# Mutational analysis of a minibinder against fungal autophagy-related protein 101

The binder covers a two-part surface on fungal autophagy-related protein 101. On one side, the end of a helix leads into a loop and short strands. On the other, a second helix presents both nonpolar and charged side chains.

Target sequence: MEPRRRPEYHIDIFADLACVKDVVKAILHTIFFHRYFTSILPLTRDLLDLTLPAIDDVDLETLIEQRTMALVRAIEGTHQQRGRGQLVVQFFEKKRKKAYFFGRAEEDVCWEQWTLDVTLAQPRTETVRRAMTKSLEKAAHKIISIVNRDKDHIPPITTTDANPFPYQIVVNPKSVAENDWRPRIGLF

Starting binder, 63 residues: MIRRFEESDNEDNAKLIAYIFLRYLENFGLDKDFGIDPDEIRARVKGGDFSDFRKVLRKFLKQ

A model of the two together, with the target as the first chain:
């Protein structure tokens, strides 16, 4: 039979407009913290009374900021989905091809995907604020449960000098980002 | 992060901090140097038992 299919995980994010950027960034940093395979400093940031990990990597931080801002703008710019948006995070490995193939010696093969479904919280009440805090707590614990449980699909790691896996963050993909899909920017 | 763990009144947040620290040890290979099993310690932390984690923390601080 065919090899196991790559895992695809789903995280629900519930945040008001004031917090959504910070919450989405925190969740992205949490995912990457557990799937970034190089020496990283133990950087943390507090959000909604939770202590969450952060990655001190300029290129990754810049990408996360850019994609989070794009998501927030898209949520603000559409009324049809009532403040909903989606981010997809993909992790890849480079696969070697024979050098005599035209053009490319390597291809990027996705081995793990995360879908973040973001819902803007309304109205802005104390009940909604407690729900946002609980949503963030649940998301963080779900991510940790997944990453500690599911490790066997991770490709072999042969270096410790740099993160070996390309990655991508896609804002509001259709069914798959078939048209503009690209592996990470600024890594490998 | 160590100070945040010691100051935490929230068990769920204390768990999150412990997971961050254990991942940090794994990233640097310090789990092997200390002869610990991070998965076992995470399982105990998930159940609210921080005793093994505190032993690891003390060992780290002695370095």
């Amino acid at each position: 039979m065919e090899p196991r299919r790559r895992p695809e995980y789903h995280i629900d994010i519930f945040a008001d407009l004031a917090c959504v950027k910070d919450v989405v960034k925190a969740i992205l940093h949490t995912i990457f913290f557990h799937r970034y395979f190089t020496s990283i400093l133990p950087l943390t940031r507090d959000l909604l009374d939770l202590t969450l990990p952060a990655i001190d990597d300029v290129d990754l931080e810049t990408l996360i900021e850019q994609r989070t801002m794009a998501l927030v703008r898209a949520i603000e710019g559409t009324h049809q989905q009532r403040g909903r948006g989606q981010l997809v995070v993909q992790f890849f490995e480079k696969k070697r091809k024979k050098a005599y193939f035209f053009g490319r010696a390597e291809e990027d093969v996705c081995w793990e995907q995360w879908t973040l479904d973001v819902t803007l919280a309304q109205p802005r009440t104390e009940t909604v604020r407690r729900a946002m805090t609980k949503s963030l707590e649940k998301a963080a614990h779900k991510i940790i449960s997944i990453v500690n449980r599911d490790k066997d699909h991770i490709p072999p790691i042969t270096t410790t000098d740099a993160n070996p896996f390309p990655y991508q963050i896609v804002v509001n993909p259709k069914s798959v980002a078939e048209n503009d899909w690209r592996p990470r920017i600024g890594l490998f | 992060m160590i100070r945040r763990f010691e100051e935490s009144d929230n068990e769920d947040n204390a768990k999150l901090i412990a997971y961050i620290f254990l991942r940090y040890l794994e990233n640097f290979g310090l789990d092997k140097d200390f002869g610990i099993d991070p998965d076992e310690i995470r399982a105990r932390v998930k159940g609210g038992d921080f005793s093994d984690f505190r032993k690891v923390l003390r060992k780290f601080l002695k370095q």

Binder helix 2 supplies most of the interface, touching target residues in the stretches F33 to P53 and E137 to I144. All structures and binding effects described here are computed predictions, not laboratory measurements. Each trial mutates the best binder so far, called the reference.

## Trial 1: M1F and L16P

With M1F and L16P, the binder is predicted to bind far less tightly. In the reference, binder M1 rests on target P42 and T44, and binder L16 on target A140 and H141. The variant cannot be placed reliably. Proline probably disrupts helix 2, although the two effects are not separated. Neither mutation is kept.

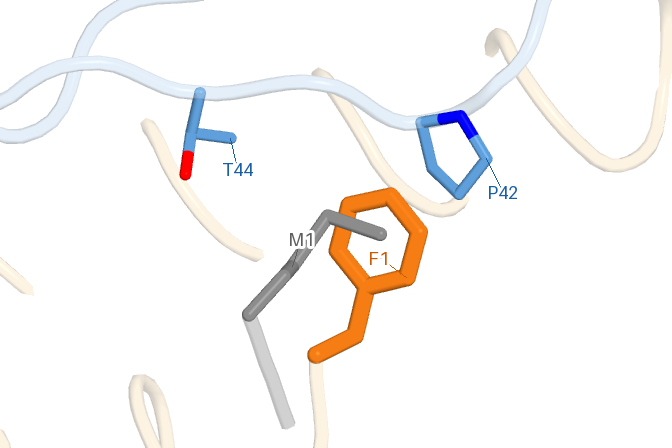
M1F overlaid on the reference pose near target P42 and T44, with the old side chain gray, the new one orange and target residues blue. The close-ups each come from a single predicted structure, whose polar contacts are dashed; the text counts only contacts that most of the models share.

## Trial 2: L16D

The predicted consequence of L16D for complex formation is a large loss. Leucine covers target A140 and H141, whereas the aspartate variant has no well-defined binding position. Burying a charge against alanine is likely costly, which suggests a need for nonpolar packing here. L16 stays.

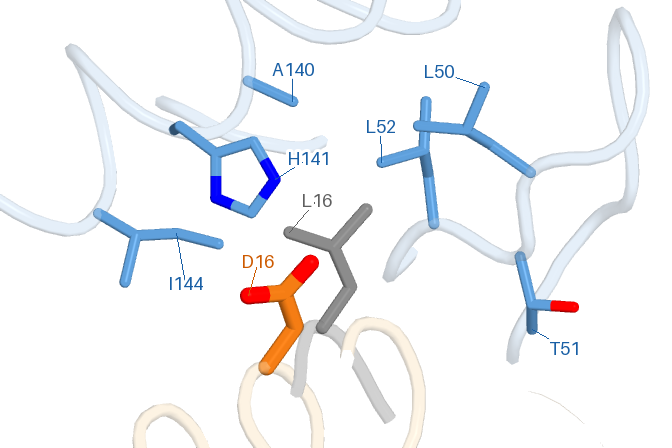
L16D beside target L50, A140, H141 and I144.

## Trial 3: R4M and D39E

When it carries R4M and D39E, the binder is expected to fall far short of the reference. Binder R4 and D39 form salt bridges with target D46 and K151, respectively. Methionine cannot preserve the first, and the longer glutamate may misalign the second, but the variant's contacts are uncertain. Both mutations are dropped.

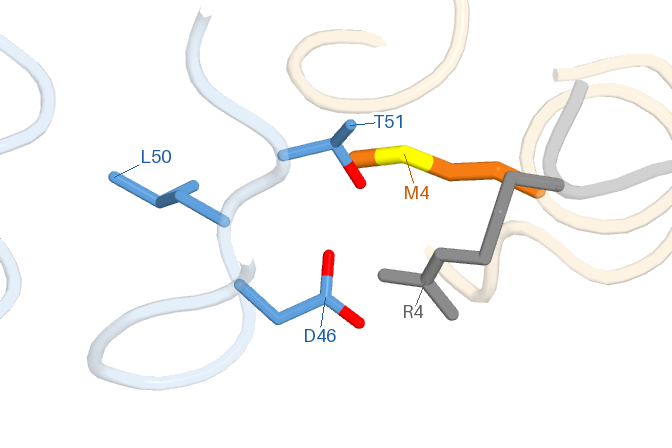
R4M overlaid on the reference pose near target D46, L50 and T51.

## Trial 4: I20G

With I20G, modelled binding is weaker. Binder I20 sits among target F33, T44, L52 and P53, and no dependable complex emerges with glycine. Glycine both removes the side chain and makes a helix more flexible, so either effect could contribute. The reference is unchanged.

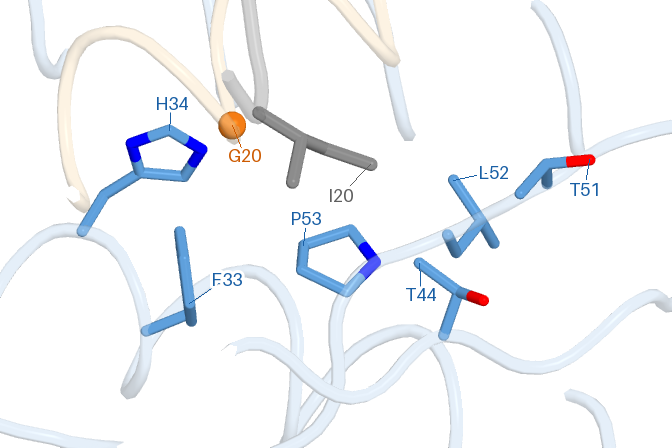
I20G among target F33, T44, L52 and P53.

## Trial 5: K15Q

For K15Q, the computed effect on complex formation is a gain. On helix 2, glutamine lies against target H141 just as lysine does, while binder R23 acquires hydrogen bonds to target H34 and N148. The local contact does not explain the gain, which may reflect a small shift of the helix. This variant becomes the reference.

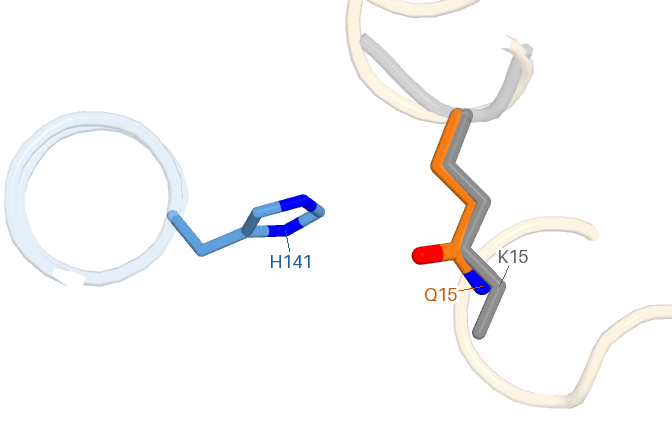
K15Q next to target H141.

## Trial 6: R4H and N27R

A binder that includes R4H and N27R is predicted to underperform the reference. Binder position 4 trades its salt bridge with target D46 for packing against target T51. Binder position 27 exchanges a backbone hydrogen bond to target S39 for bonds to the backbone of target F33 and Y36. Binder L16 gains contact with target L50, but binder F28 loses target I40. The losses may outweigh the additions, and the pair is discarded.

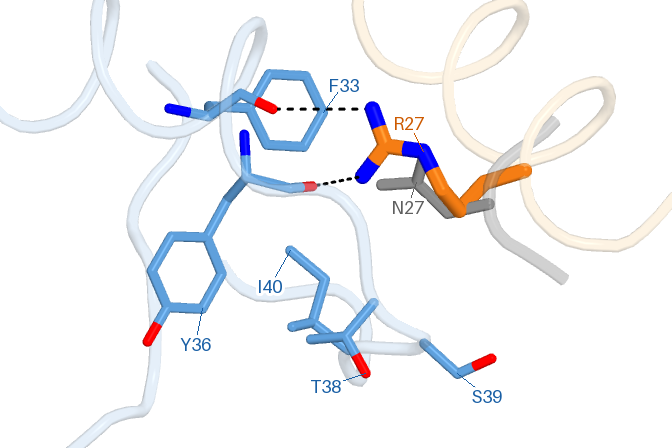
N27R near target F33, Y36 and S39.

## Trial 7: R4Y and Y19F

With R4Y and Y19F, predicted binding is much weaker, and the binder's placement is unresolved. Tyrosine lacks the charge that pairs binder R4 with target D46. Binder Y19, which lies on target I144, loses only its hydroxyl. The first change is chemically larger, but neither is tested alone, and neither is retained.

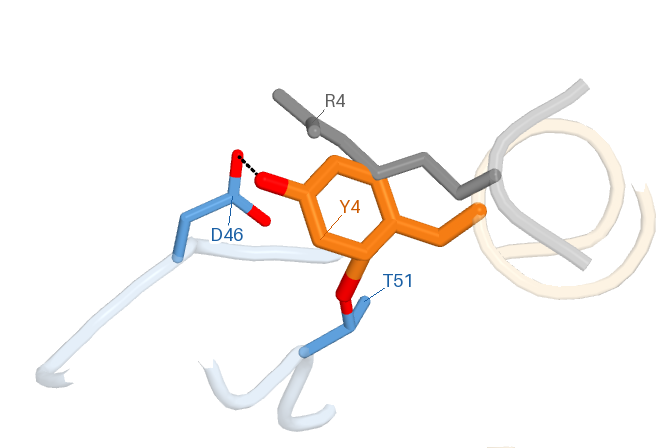
R4Y near target D46 and T51.

## Trial 8: N13S and F28L

The modelled result of N13S and F28L is a large loss in complex formation. Binder N13 touches target L50 and hydrogen bonds to both the backbone and side chain of target T51. Binder F28 rests on target S39 and I40. Serine may be too short to reproduce the asparagine bonds, though no reliable structure shows this. The reference stands.

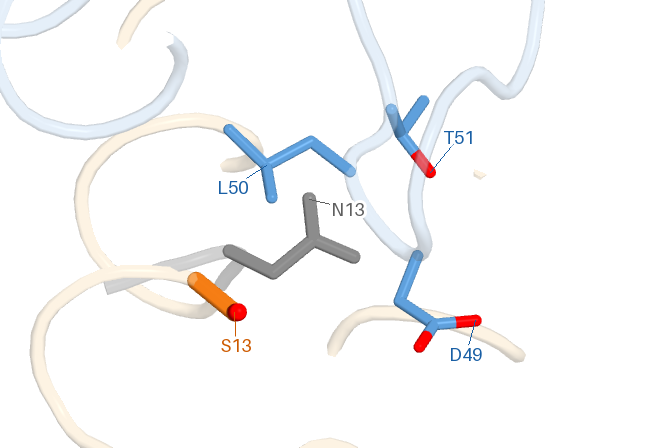
N13S beside target D49, L50 and T51.

## Trial 9: D12L and N13Q

When D12L and N13Q are included, the binder is expected to trail the reference by a wide margin. Binder D12 lies near the like-charged target E137, and its backbone bonds to target H141. Leucine removes that repulsion, but glutamine may be too long for the bonds to target T51. The variant has no clear docking position and is set aside.

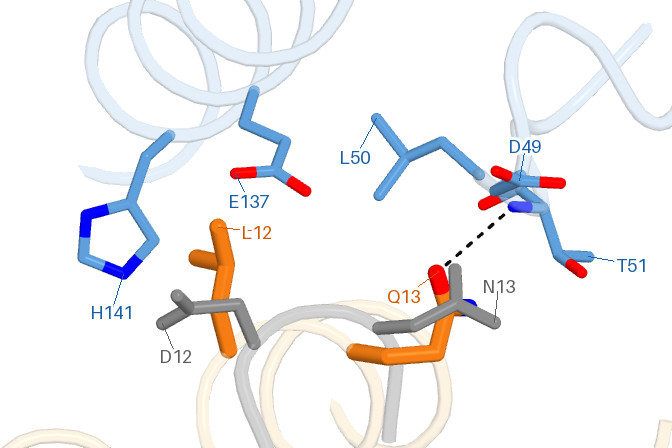
D12L and N13Q with target L50, T51, E137 and H141.

## Trial 10: F28N

With F28N, the binder is predicted to bind much more tightly. Phenylalanine only lies against target S39 and I40, whereas asparagine keeps the first contact and hydrogen bonds to the backbone of the second. Neighboring binder N27 gives up its bond to target S39, bonds to the backbone of target Y36 and touches target I40. This loop seems to suit small polar groups that can pair with its backbone. F28N joins K15Q in the reference.

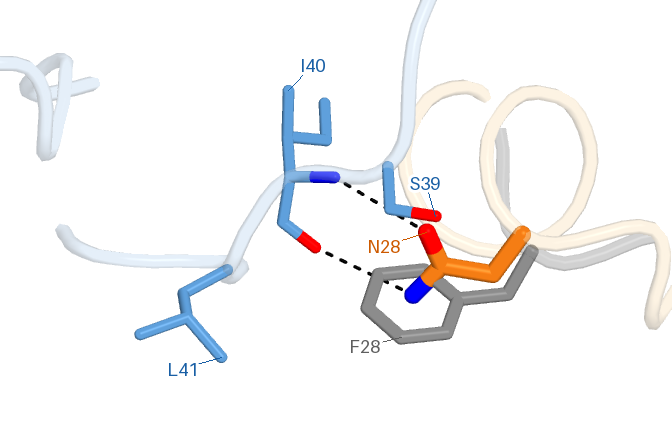
F28N beside target S39, I40 and L41.

## Trial 11: N13V

For N13V, the predicted consequence is a large loss of binding, with no trustworthy placement. A valine side chain cannot replace the hydrogen bonds from binder N13 to target T51. Together with the serine and glutamine variants, this single mutation suggests that both the amide and its reach matter. N13 stays.

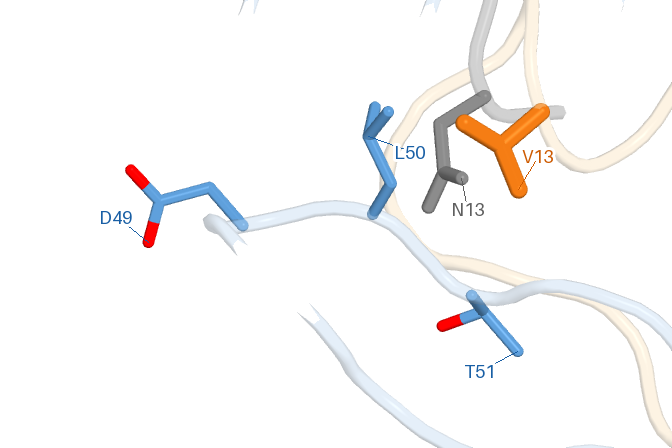
N13V beside target D49, L50 and T51.

## Trial 12: I17Y and Y19H

Carrying I17Y and Y19H, the binder is expected to perform far below the reference. Binder I17 and Y19 contact target T51 and I144, respectively. Tyrosine could crowd the target strand, and histidine offers isoleucine a more polar partner, but the new geometry is too uncertain to distinguish these causes. Neither mutation is adopted.

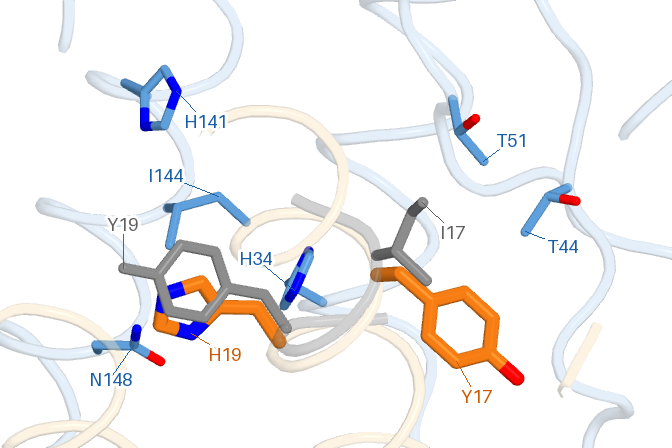
I17Y and Y19H with target T44, T51, H141 and I144.

## Trial 13: Y24K and N27E

With Y24K and N27E, computed binding is far weaker, and no convincing complex forms. Binder Y24 lies against target P42, while binder N27 bonds to the backbone of target Y36 and T38. Losing the ring against proline and an amide that donates hydrogen bonds could each loosen the hold on the loop. The reference is retained.

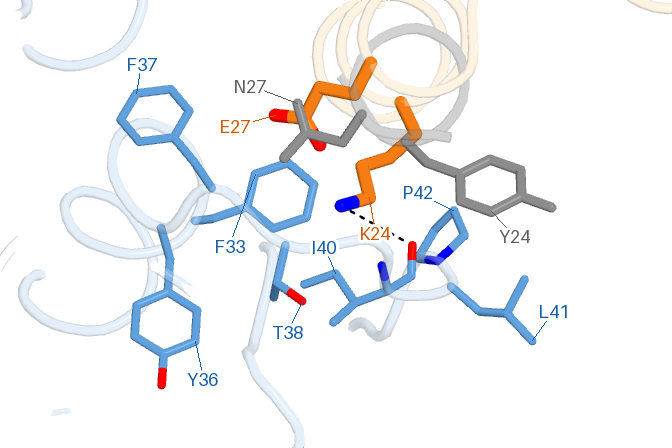
Y24K and N27E along target Y36, T38, I40 and P42.

## Trial 14: R4A and I20L

The predicted effect of R4A and I20L on complex formation is a large loss. In the current reference, binder R4 hydrogen bonds to target T44, whereas alanine only grazes target T51. Binder L20 keeps target F33 and P53 but loses T44 and L52. Although binder L16 gains target L50, binder N27 and N28 lose their contacts with target I40, suggesting a shifted helix. Both mutations are dropped.

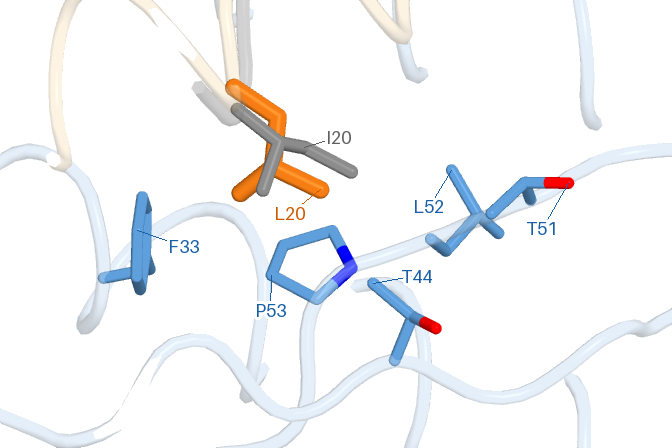
I20L among target F33, T44, L52 and P53.

## Trial 15: I20A

With I20A included, the binder is expected to track the reference closely. Alanine retains target F33 and P53 without reaching T44 or L52. Binder N13 loses one bond to target T51, while binder R4 and Y24 gain contacts with target T51 and I40, respectively. Bulk therefore seems dispensable, and the earlier glycine result may reflect helix flexibility or the absence of any side chain. I20 remains in the reference.

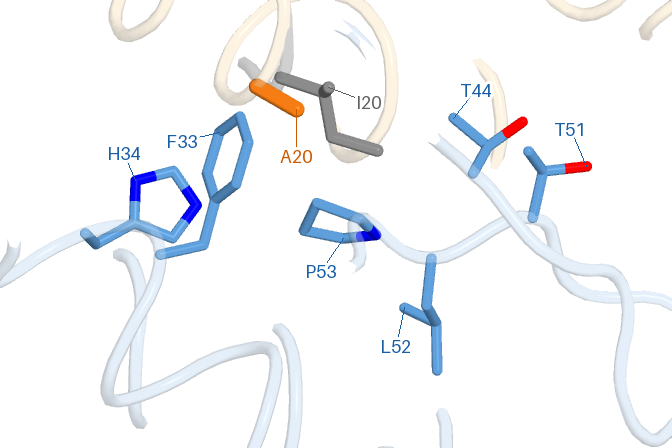
I20A among target F33, T44, L52 and P53.

## Trial 16: Y24S and R42K

With Y24S and R42K, the binder is predicted to bind less tightly. Serine still touches target P42. Lysine, on helix 4, loses arginine's packing and hydrogen bond with target N148 yet remains near the like-charged target K151, plausibly a poor exchange. Binder R23, N27 and N28 also rearrange their contacts along the target loop, so the cause is not isolated. The pair is discarded.

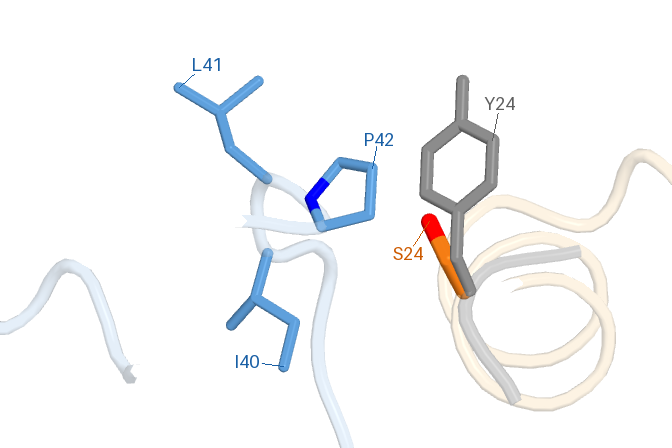
Y24S near target I40, L41 and P42.

## Trial 17: R4K and D12S

For R4K and D12S, the modelled consequence for complex formation is a gain. Lysine forms a salt bridge with target D46 in place of arginine's hydrogen bond to target T44. Serine removes the negative charge beside target E137 and adds hydrogen bonds to target E137 and H141. Either mutation could account for the gain, and both are carried forward.

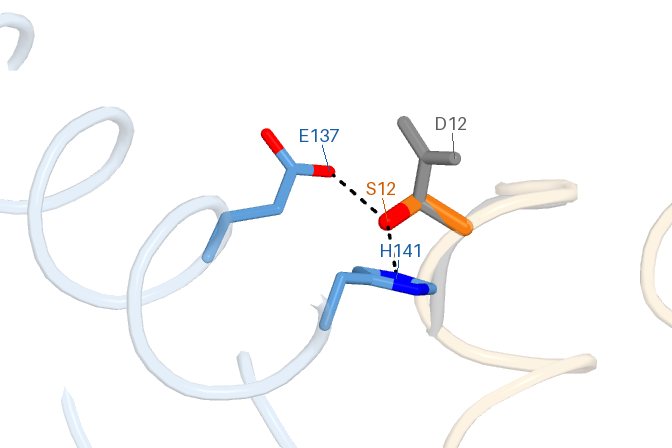
D12S beside target E137 and H141.

## The final design and what the target favors

The best design combines R4K, D12S, K15Q and F28N. It is predicted to bind far better than the starting binder, and its interface is modelled with confidence.

Final sequence: MIRKFEESDNESNAQLIAYIFLRYLENNGLDKDFGIDPDEIRARVKGGDFSDFRKVLRKFLKQ

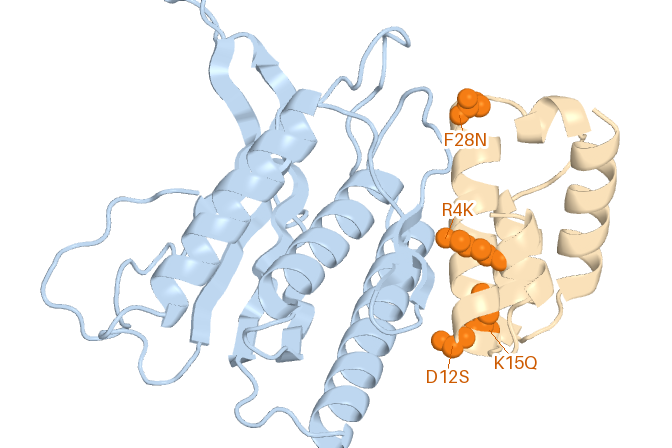
The final complex, with the target pale blue, the binder pale orange and the side chains changed by R4K, D12S, K15Q and F28N as orange spheres.

The predictions favor a binder helix with a nonpolar middle and neutral hydrogen-bonding groups toward its ends. Single mutations give the clearest support to binder N13 against target T51, binder L16 over target A140 and H141, and binder N28 at the backbone of target I40. Glutamine is preferred to lysine at binder position 15, and position 20 accepts isoleucine or alanine.

Paired mutations give more tentative support to a positive residue at binder position 4 near target D46, a small neutral polar residue at position 12 near target E137, and arginine at position 42 against target N148. They are also consistent with keeping binder I17, Y19 and Y24 for packing and N27 for bonding to the loop backbone. Binder R23 bridges target H34 and N148, but is never varied.

The predictions argue against aspartate or, probably, proline at binder position 16, glycine at position 20, and replacing the asparagine at position 13. Every variant lacking a positive charge at binder position 4 also has weaker predicted binding, although each carries a second mutation.